The target is a bacterial TIGR04076 family protein: MTDPTSNPNAPQEAPVPAGSAGAAAASGASDEFELYDLRVEVVESGRPFVMHAKKGDWFEVIGGRVILPKDNPSFSLYGLLAVLPFIPAKQRPTHPNDWMTTDTLIASTDPACGVQFKITRLGRRTLRHGDFSVVPLDAGDNA

The starting binder is a nanobody, numbered sequentially like the target: EVQLVESGGGVVQPGGSLRLSCVASRITFSSRIMAWYRQTPGNQRDWLATIDSRGDTNYADSVKGRFTVSRDNAKNTVYLQMNSLRPEDTALYYCRDPDNNYWGQGTLVTVSS

Computed backbone of the complex, before any changes:
């Protein structure tokens, strides 16, 4: 059983109860976890479009990569500023009642421009810890 | 390297059905998320549906309830069953392996009376 053991690089936490050395992930092999792939798309609420973001512009987030479409390989810089803080949370499975689960629209950071972005979860991708981090999983956690 | 070949497009009447196929030539197809998109002239490509390696699906609101994506890992094939077709579904339909950013050439669907 793999548990979400302490990150060895994290500051040592306050005393951990003796019998609670981390809990295993529930998703599959002991070193696996899931992330959602995401689509981020410019949508409008009916206003003329500004800040170098055109309705229908989009990119995807696949694992740790931002993938731009081949035939439109740019995305608004200020649009990225608005959506990036939500992307790591949107990639993680969240409780059905969490607003990260239910809400898809993000307003631009410019209150005058009226541009909105939609973040859509496309599907879950199984990933392996070692493909992303050199920090070992806790060797004492029943790997 | 990935090659994606779509087929099954054609002309249908409103209310009709078509089944699109996309054959991928990749040894690791069973582990891939596969997706369907469509494009009308002058517009960006719209995402329609995604199917992950476990067979779980997600759909754009515009096609939910009418389109069904499925996969056959033994044949390296992803399918899009399109029912209750409408004139606005007329488009060039693409499959895609998002991880490798590969697109096929697409298959044309025309819905006209």
């Amino acid at each position: 059983m793999t548990d979400p053991t302490s990150n060895p690089n994290a500051p040592q936490e306050a005393p951990v109860p003796a019998g609670s050395a981390g809990a295993a992930a529930a998703s599959g092999a002991s070193d696996e976890f899931e992330l959602y792939d995401l689509r981020v798309e410019v949508v409008e609420s009916g206003r003329p479009f500004v800040m170098h973001a055109k309705k229908g512009d989009w990119f995807e987030v696949i694992g740790g990569r931002v993938i731009l479409p081949k035939d439109n390989p740019s995305f608004s810089l200020y649009g990225l500023l608005a959506v990036l803080p939500f992307i790591p949370a949107k990639q993680r499975p969240t409780h059905p009642n969490d607003w990260m689960t239910t809400d898809t629209l993000i307003a631009s950071t410019d209150p005058a421009c009226g541009v909105q972005f939609k973040i859509t979860r496309l599907g879950r991708r199984t990933l392996r810890h070692g493909d992303f981090s050199v920090v070992p999983l806790d060797a004492g956690d029943n790997a | 390297e990935v090659q994606l070949v779509e087929s099954g497009g054609g002309v249908v009447q409103p209310g009709g059905s078509l089944r699109l196929s996309c054959v991928a030539s990749r040894i690791t197809f069973s582990s891939r998320i596969m997706a369907w998109y469509r494009q009308t002239p002058g517009n960006q490509r719209d995402w329609l549906a995604t199917i992950d390696s476990r067979g779980d699906t997600n759909y754009a609101d515009s096609v939910k309830g009418r389109f069904t994506v499925s996969r056959d890992n033994a044949k390296n094939t992803v399918y899009l069953q399109m029912n209750s077709l409408r004139p606005e579904d007329t488009a060039l339909y693409y499959c895609r392996d998002p991880d490798n950013n590969y697109w096929g050439q697409g298959t044309l669907v025309t819905v006209s009376s």

Every structure and binding effect here is a computed prediction, not a measurement.

## Mutant 1: position 58

The first mutant has threonine in place of Asn58, a CDR2 residue that rests against the target's Leu122 and hydrogen-bonds to its backbone.

It is predicted to bind better and becomes the baseline. Threonine keeps both interactions, so the contacts don't explain the gain, though its branched shape may suit the binder's strand.

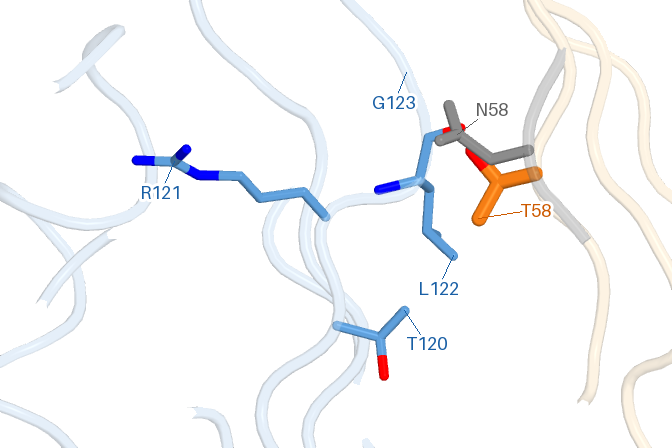
Threonine in place of Asn58 near target Leu122, with the old side chain gray, the new one orange and target residues blue. These views use one predicted model apiece and draw its polar contacts as dashes; a bond that most other predictions lack is treated as absent in the text.

## Mutant 2: position 58

Next comes isoleucine in place of Thr58, which has the same two contacts with target Leu122.

Predicted binding is reduced, so threonine stays. Isoleucine still leans on Leu122, but it has no hydroxyl and the hydrogen bond disappears. The spot seems to favor a small polar residue.

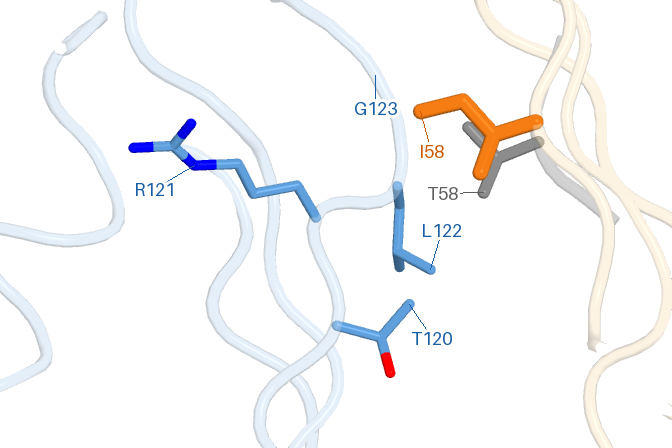
Isoleucine in place of Thr58, beside target Arg121 and Leu122.

## Mutant 3: positions 33 and 50

Here tryptophan in place of Ile33 (CDR1) is paired with phenylalanine in place of Thr50 (CDR2). The old residues touch the target's Arg125 and Leu122, respectively.

The pair scores far below the baseline and is dropped. No reliable binding arrangement emerges. Either large ring could be crowding the interface.

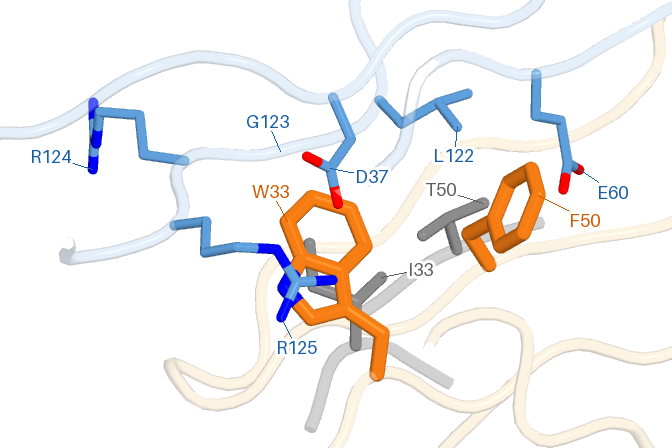
Tryptophan in place of Ile33 and phenylalanine in place of Thr50, near target Leu122 and Arg125.

## Mutant 4: position 50

This mutant has only methionine in place of Thr50, the neighbor of target Leu122.

It underperforms badly in silico, again without a trustworthy complex, and Thr50 remains. Together with the phenylalanine mutant, this suggests little room for a large nonpolar side chain.

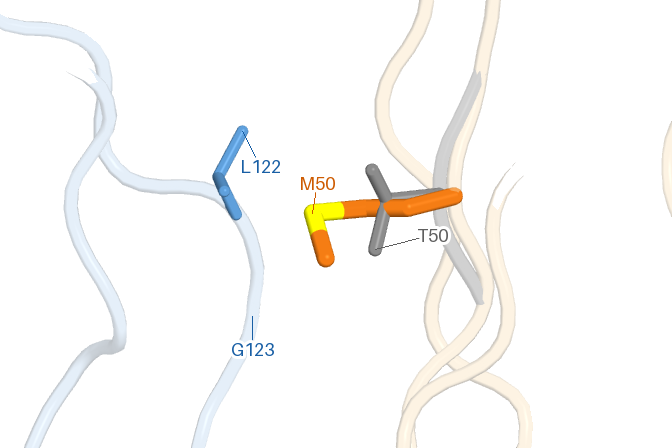
Methionine in place of Thr50, overlaid on the baseline pose by target Leu122 and Gly123.

## Mutant 5: positions 33 and 101

Tyrosine in place of Ile33 comes with glutamate in place of Asn101, in CDR3. Ile33 lies against the target's Arg125, and Asn101 against its Ile67.

The combination is predicted to be harmful, and neither mutation is kept. Tyr33 hydrogen-bonds to target Asp37, and Glu101 forms a salt bridge with target Arg65. However, the binder's Asp99 loses its bonds to Arg65, and Thr58 its hydrogen bond. The new contacts may simply displace older ones.

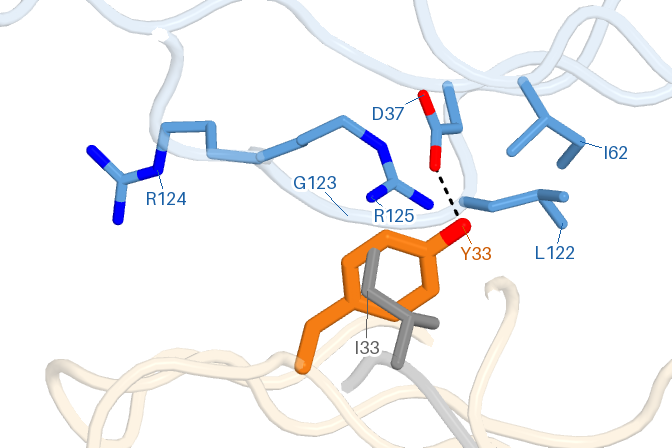
Tyrosine in place of Ile33, near target Asp37, Gly123 and Arg125.

## Mutant 6: position 101

Now the mutation is leucine in place of Asn101, which sits on target Ile67.

Predicted binding is essentially unchanged, and the baseline keeps asparagine. Leucine is a natural hydrophobic partner for Ile67 and maintains that contact. Meanwhile the binder's Asp97 takes over from Asp99 in pairing with target Arg125, so gains and losses may cancel.

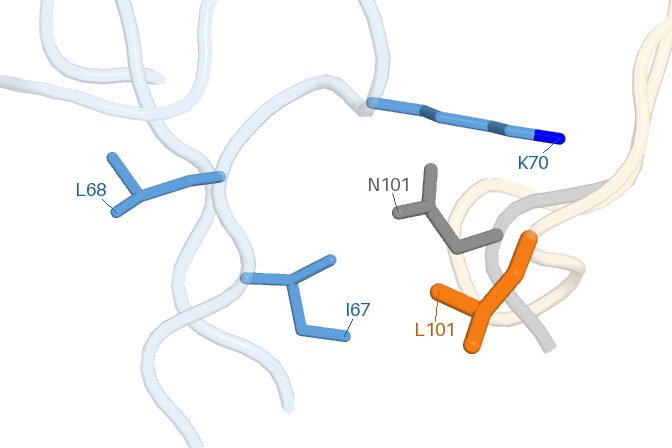
Leucine in place of Asn101, beside target Ile67, Leu68 and Lys70.

## Mutant 7: position 98

This one puts tryptophan in place of Pro98, a CDR3 residue that only grazes the target's Glu60 and Ile62.

It is predicted to bind much worse and is set aside. With no dependable structure to inspect, a reasonable guess is that the double ring is too big.

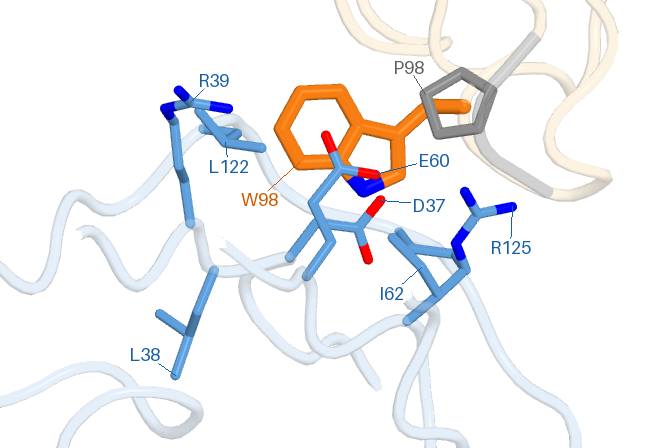
Tryptophan in place of Pro98, overlaid on the baseline pose among target Asp37, Glu60, Ile62 and Leu122.

## Mutant 8: position 98

The same site gets leucine in place of Pro98, with its faint contacts to target Glu60 and Ile62.

This mutant outperforms the baseline in silico and replaces it. Leu98 reaches target Leu122, and the binder's Thr50 gains a hydrogen bond to that residue's backbone. Leucine probably fills space that proline leaves empty.

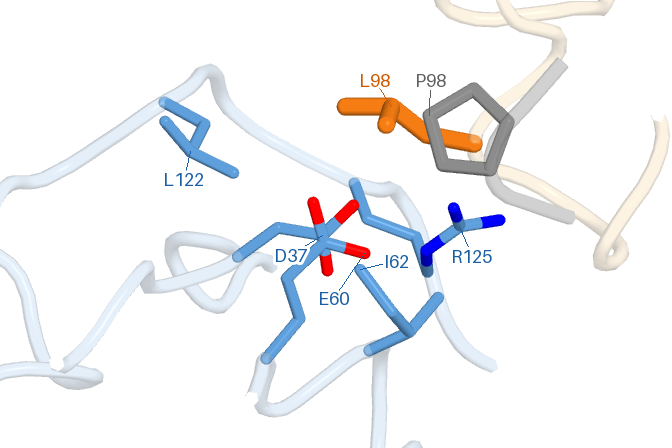
Leucine in place of Pro98 near target Ile62 and Leu122, with the old binder overlaid on the new pose.

## Mutant 9: position 58

Back in CDR2, we have leucine in place of Thr58, which now just brushes the target's Arg121 and Leu122.

The mutant scores below the baseline, so Thr58 stays. Leucine does settle against Leu122, while the binder's Gln44 loses contact with target Asn72. As with isoleucine, extra hydrophobic bulk seems unwelcome here.

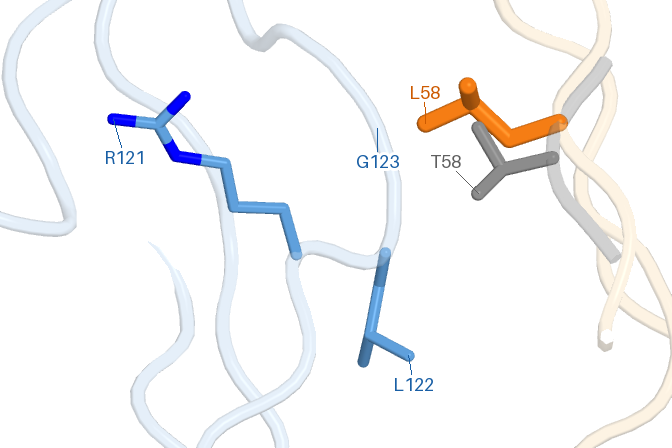
Leucine in place of Thr58, next to target Arg121, Leu122 and Gly123.

## Mutant 10: position 98

Next is valine in place of Leu98, the CDR3 contact with target Leu122.

Predicted binding is sharply reduced, with no convincing complex, and leucine is retained. Short reach alone can't explain this, since proline is short too. Valine's branching next to the backbone may disturb the loop.

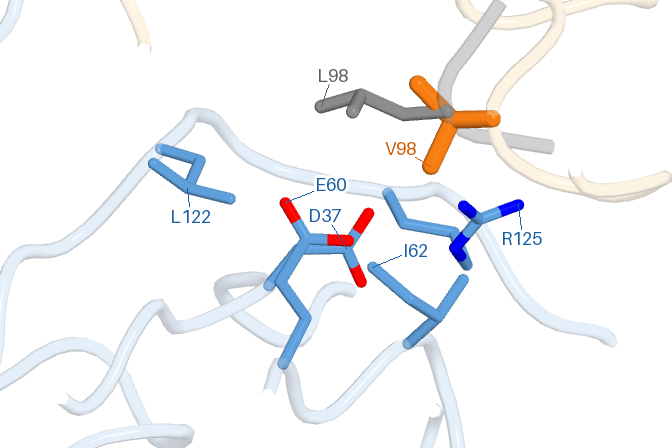
Valine in place of Leu98, near target Glu60, Ile62 and Leu122.

## Mutant 11: positions 54 and 101

This mutant combines glycine in place of Arg54 with arginine in place of Asn101. Arg54, in CDR2, forms a salt bridge with target Glu34 but sits near the like-charged Arg124. Asn101 touches the target's Ile67 and Lys70.

The pair is predicted to bind worse and is discarded. Gly54 makes no lasting contact, while Arg101 lies on Ile67 and hydrogen-bonds to the backbone of target Leu68. The lost salt bridge is a plausible cause, but the two effects can't be separated.

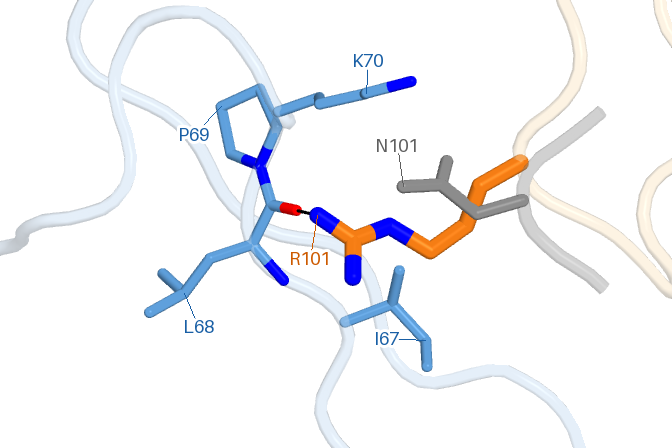
Arginine in place of Asn101, alongside target Ile67, Leu68 and Lys70.

## Mutant 12: position 98

Here we have histidine in place of Leu98, which leans on target Leu122.

The mutation is predicted to be harmless but no improvement, so leucine remains. Histidine trades the hydrophobic contact for a hydrogen bond to target Asp37. Apparently a medium-sized residue can use either the polar or the nonpolar side of this site.

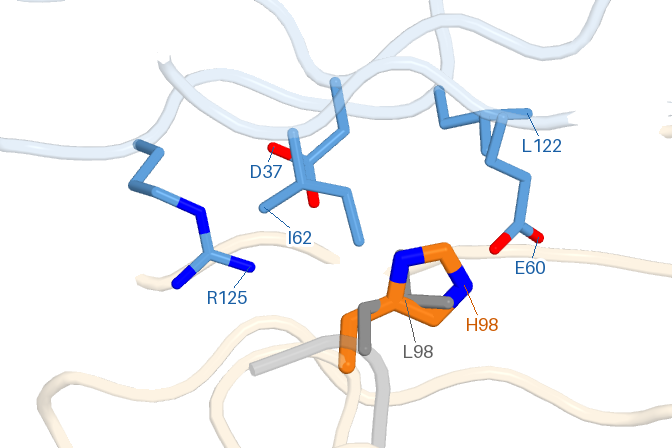
Histidine in place of Leu98, near target Asp37 and Leu122.

## Mutant 13: position 99

One step along CDR3 is threonine in place of Asp99. The aspartate forms a salt bridge with target Arg125 and, through its backbone, a hydrogen bond with target Arg65.

This mutant underperforms in silico and is not kept. Thr99 loses both bonds and hardly reaches Arg125. A negative charge likely suits a position flanked by two arginines.

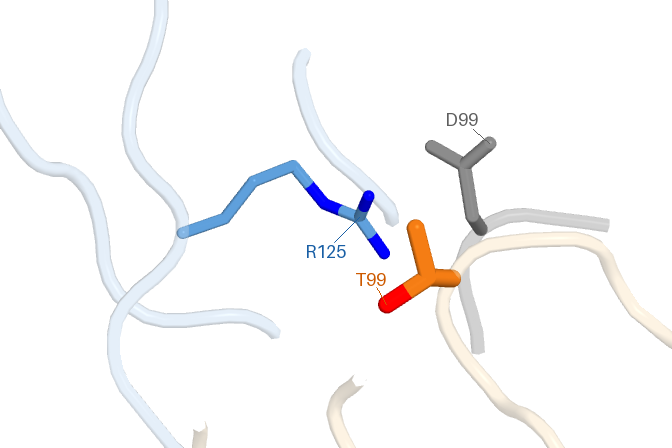
Threonine in place of Asp99, by target Arg125.

## Mutant 14: position 52

The next mutation is leucine in place of Asp52, a CDR2 residue in only slight contact with target Arg124.

It scores far below the baseline, yields no credible complex and is dropped. So light a contact doesn't explain the loss. Aspartate may support the loop's shape or offset the nearby positive charge.

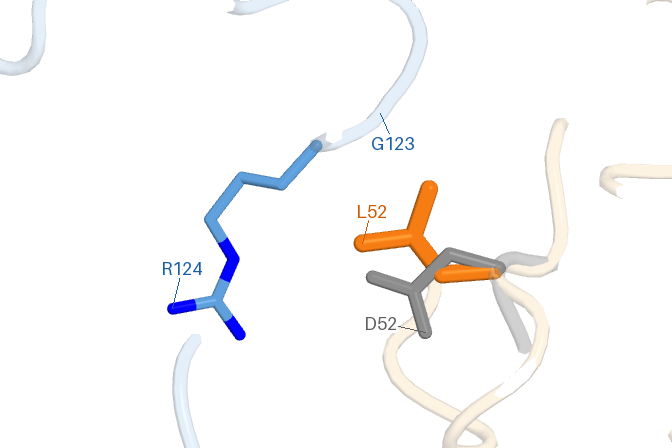
Leucine in place of Asp52, overlaid on the baseline pose near target Gly123 and Arg124.

## Mutant 15: positions 32 and 101

Asparagine in place of Arg32 is combined with leucine in place of Asn101. Arg32, in CDR1, has no consistent target contact, while Asn101 touches the target's Ile67 and Lys70.

Predicted binding is improved, and both mutations enter the baseline. Asn32 also stays clear of the target. Leu101 spans target Ile62 and Ile67, and the backbone of the binder's Leu98 gains a hydrogen bond to target Arg125. The hydrophobic match looks useful, but Leu101 alone was neutral on an earlier baseline, so neither mutation can claim the credit.

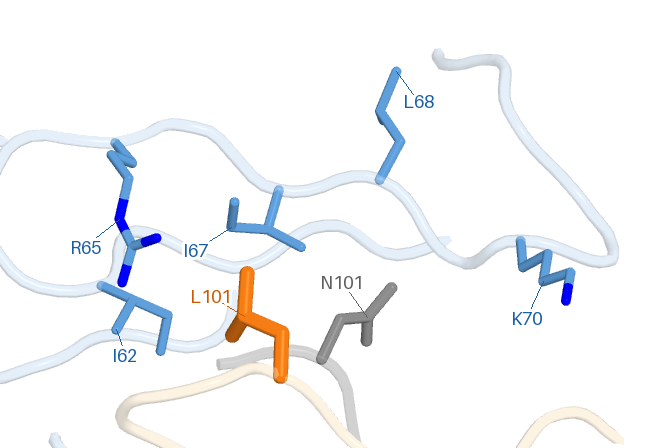
Leucine in place of Asn101, near target Ile62 and Ile67.

## Mutant 16: position 96

This mutant has leucine in place of Arg96, the CDR3 residue that forms a salt bridge with target Glu60.

The mutation is predicted to be very harmful, and arginine stays. Leu96 finds no stable partner, the binder shifts, and its Asp46 loses a salt bridge with target Arg39. The Arg96 charge pair may anchor the whole arrangement.

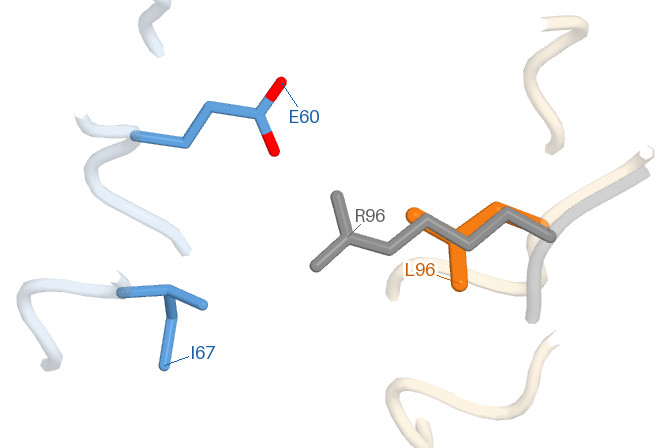
Leucine in place of Arg96, with target Glu60 and Ile67.

## Mutant 17: position 96

Methionine in place of Arg96 puts a long, uncharged side chain where the salt bridge to target Glu60 forms.

This too is predicted to bind far worse and is rejected. Met96 makes no regular contact, and the binder's Trp103 comes away from target Trp58. Length and flexibility apparently can't substitute for the charge.

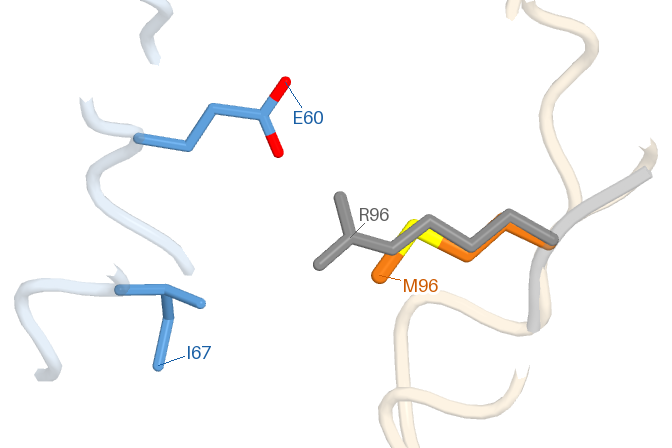
Methionine in place of Arg96, with target Glu60 and Ile67.

## Mutant 18: position 101

Here the mutation is tryptophan in place of Leu101, which covers the target's Ile62 and Ile67.

It scores well below the baseline, a large loss, so leucine stays. Trp101 keeps Ile67 but exchanges Ile62 for target Lys70. The binder shifts, and its Arg45 and Asp46 lose their bonds to target Arg39. The ring is probably too bulky for the spot leucine occupies.

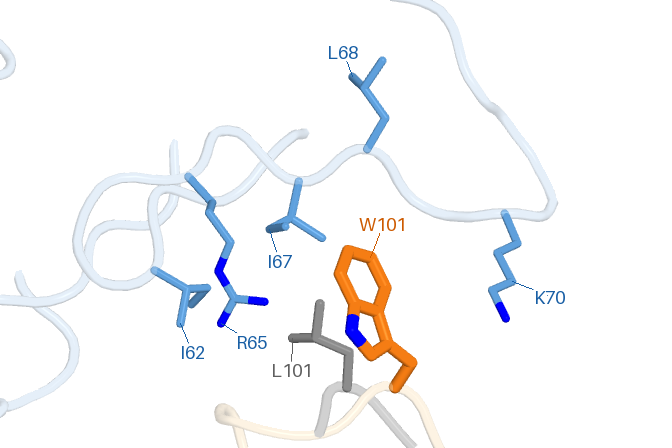
Tryptophan in place of Leu101, near target Ile62, Ile67 and Lys70.

## What the target wants

The best design is mutant 15, which carries Asn32, Thr58, Leu98 and Leu101 and is predicted to bind far better than the starting nanobody: EVQLVESGGGVVQPGGSLRLSCVASRITFSSNIMAWYRQTPGNQRDWLATIDSRGDTTYADSVKGRFTVSRDNAKNTVYLQMNSLRPEDTALYYCRDLDNLYWGQGTLVTVSS

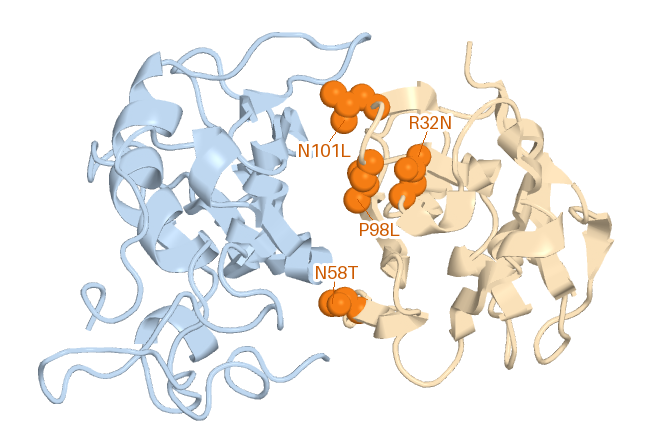
The final complex, with the target pale blue, the binder pale orange and the mutated side chains as orange spheres.

The predictions favor a binder that matches the charges on the target's strands. The clearest need is Arg96 opposite target Glu60, followed by Asp99 opposite target Arg125. Binder Arg54 pairs with target Glu34, though it was never changed alone.

The framework also carries much of the modelled interface, untested by mutation. Tyr37 bonds to target Glu60, Arg45 and Asp46 engage target Arg39, Gln44 and Trp103 meet target Trp58, and Trp47 covers target Thr120 and Leu122.

In CDR3, medium-sized side chains fare best: leucine or histidine at 98, and leucine at 101 (alongside Asn32) against target Ile62 and Ile67. In CDR2, the predictions favor small polar residues, with threonine at 50 and 58 beside target Leu122 and aspartate at 52. They argue against large hydrophobic residues at those three positions, tryptophan at 98 or 101, valine at 98, and removing the charge at 96 or 99.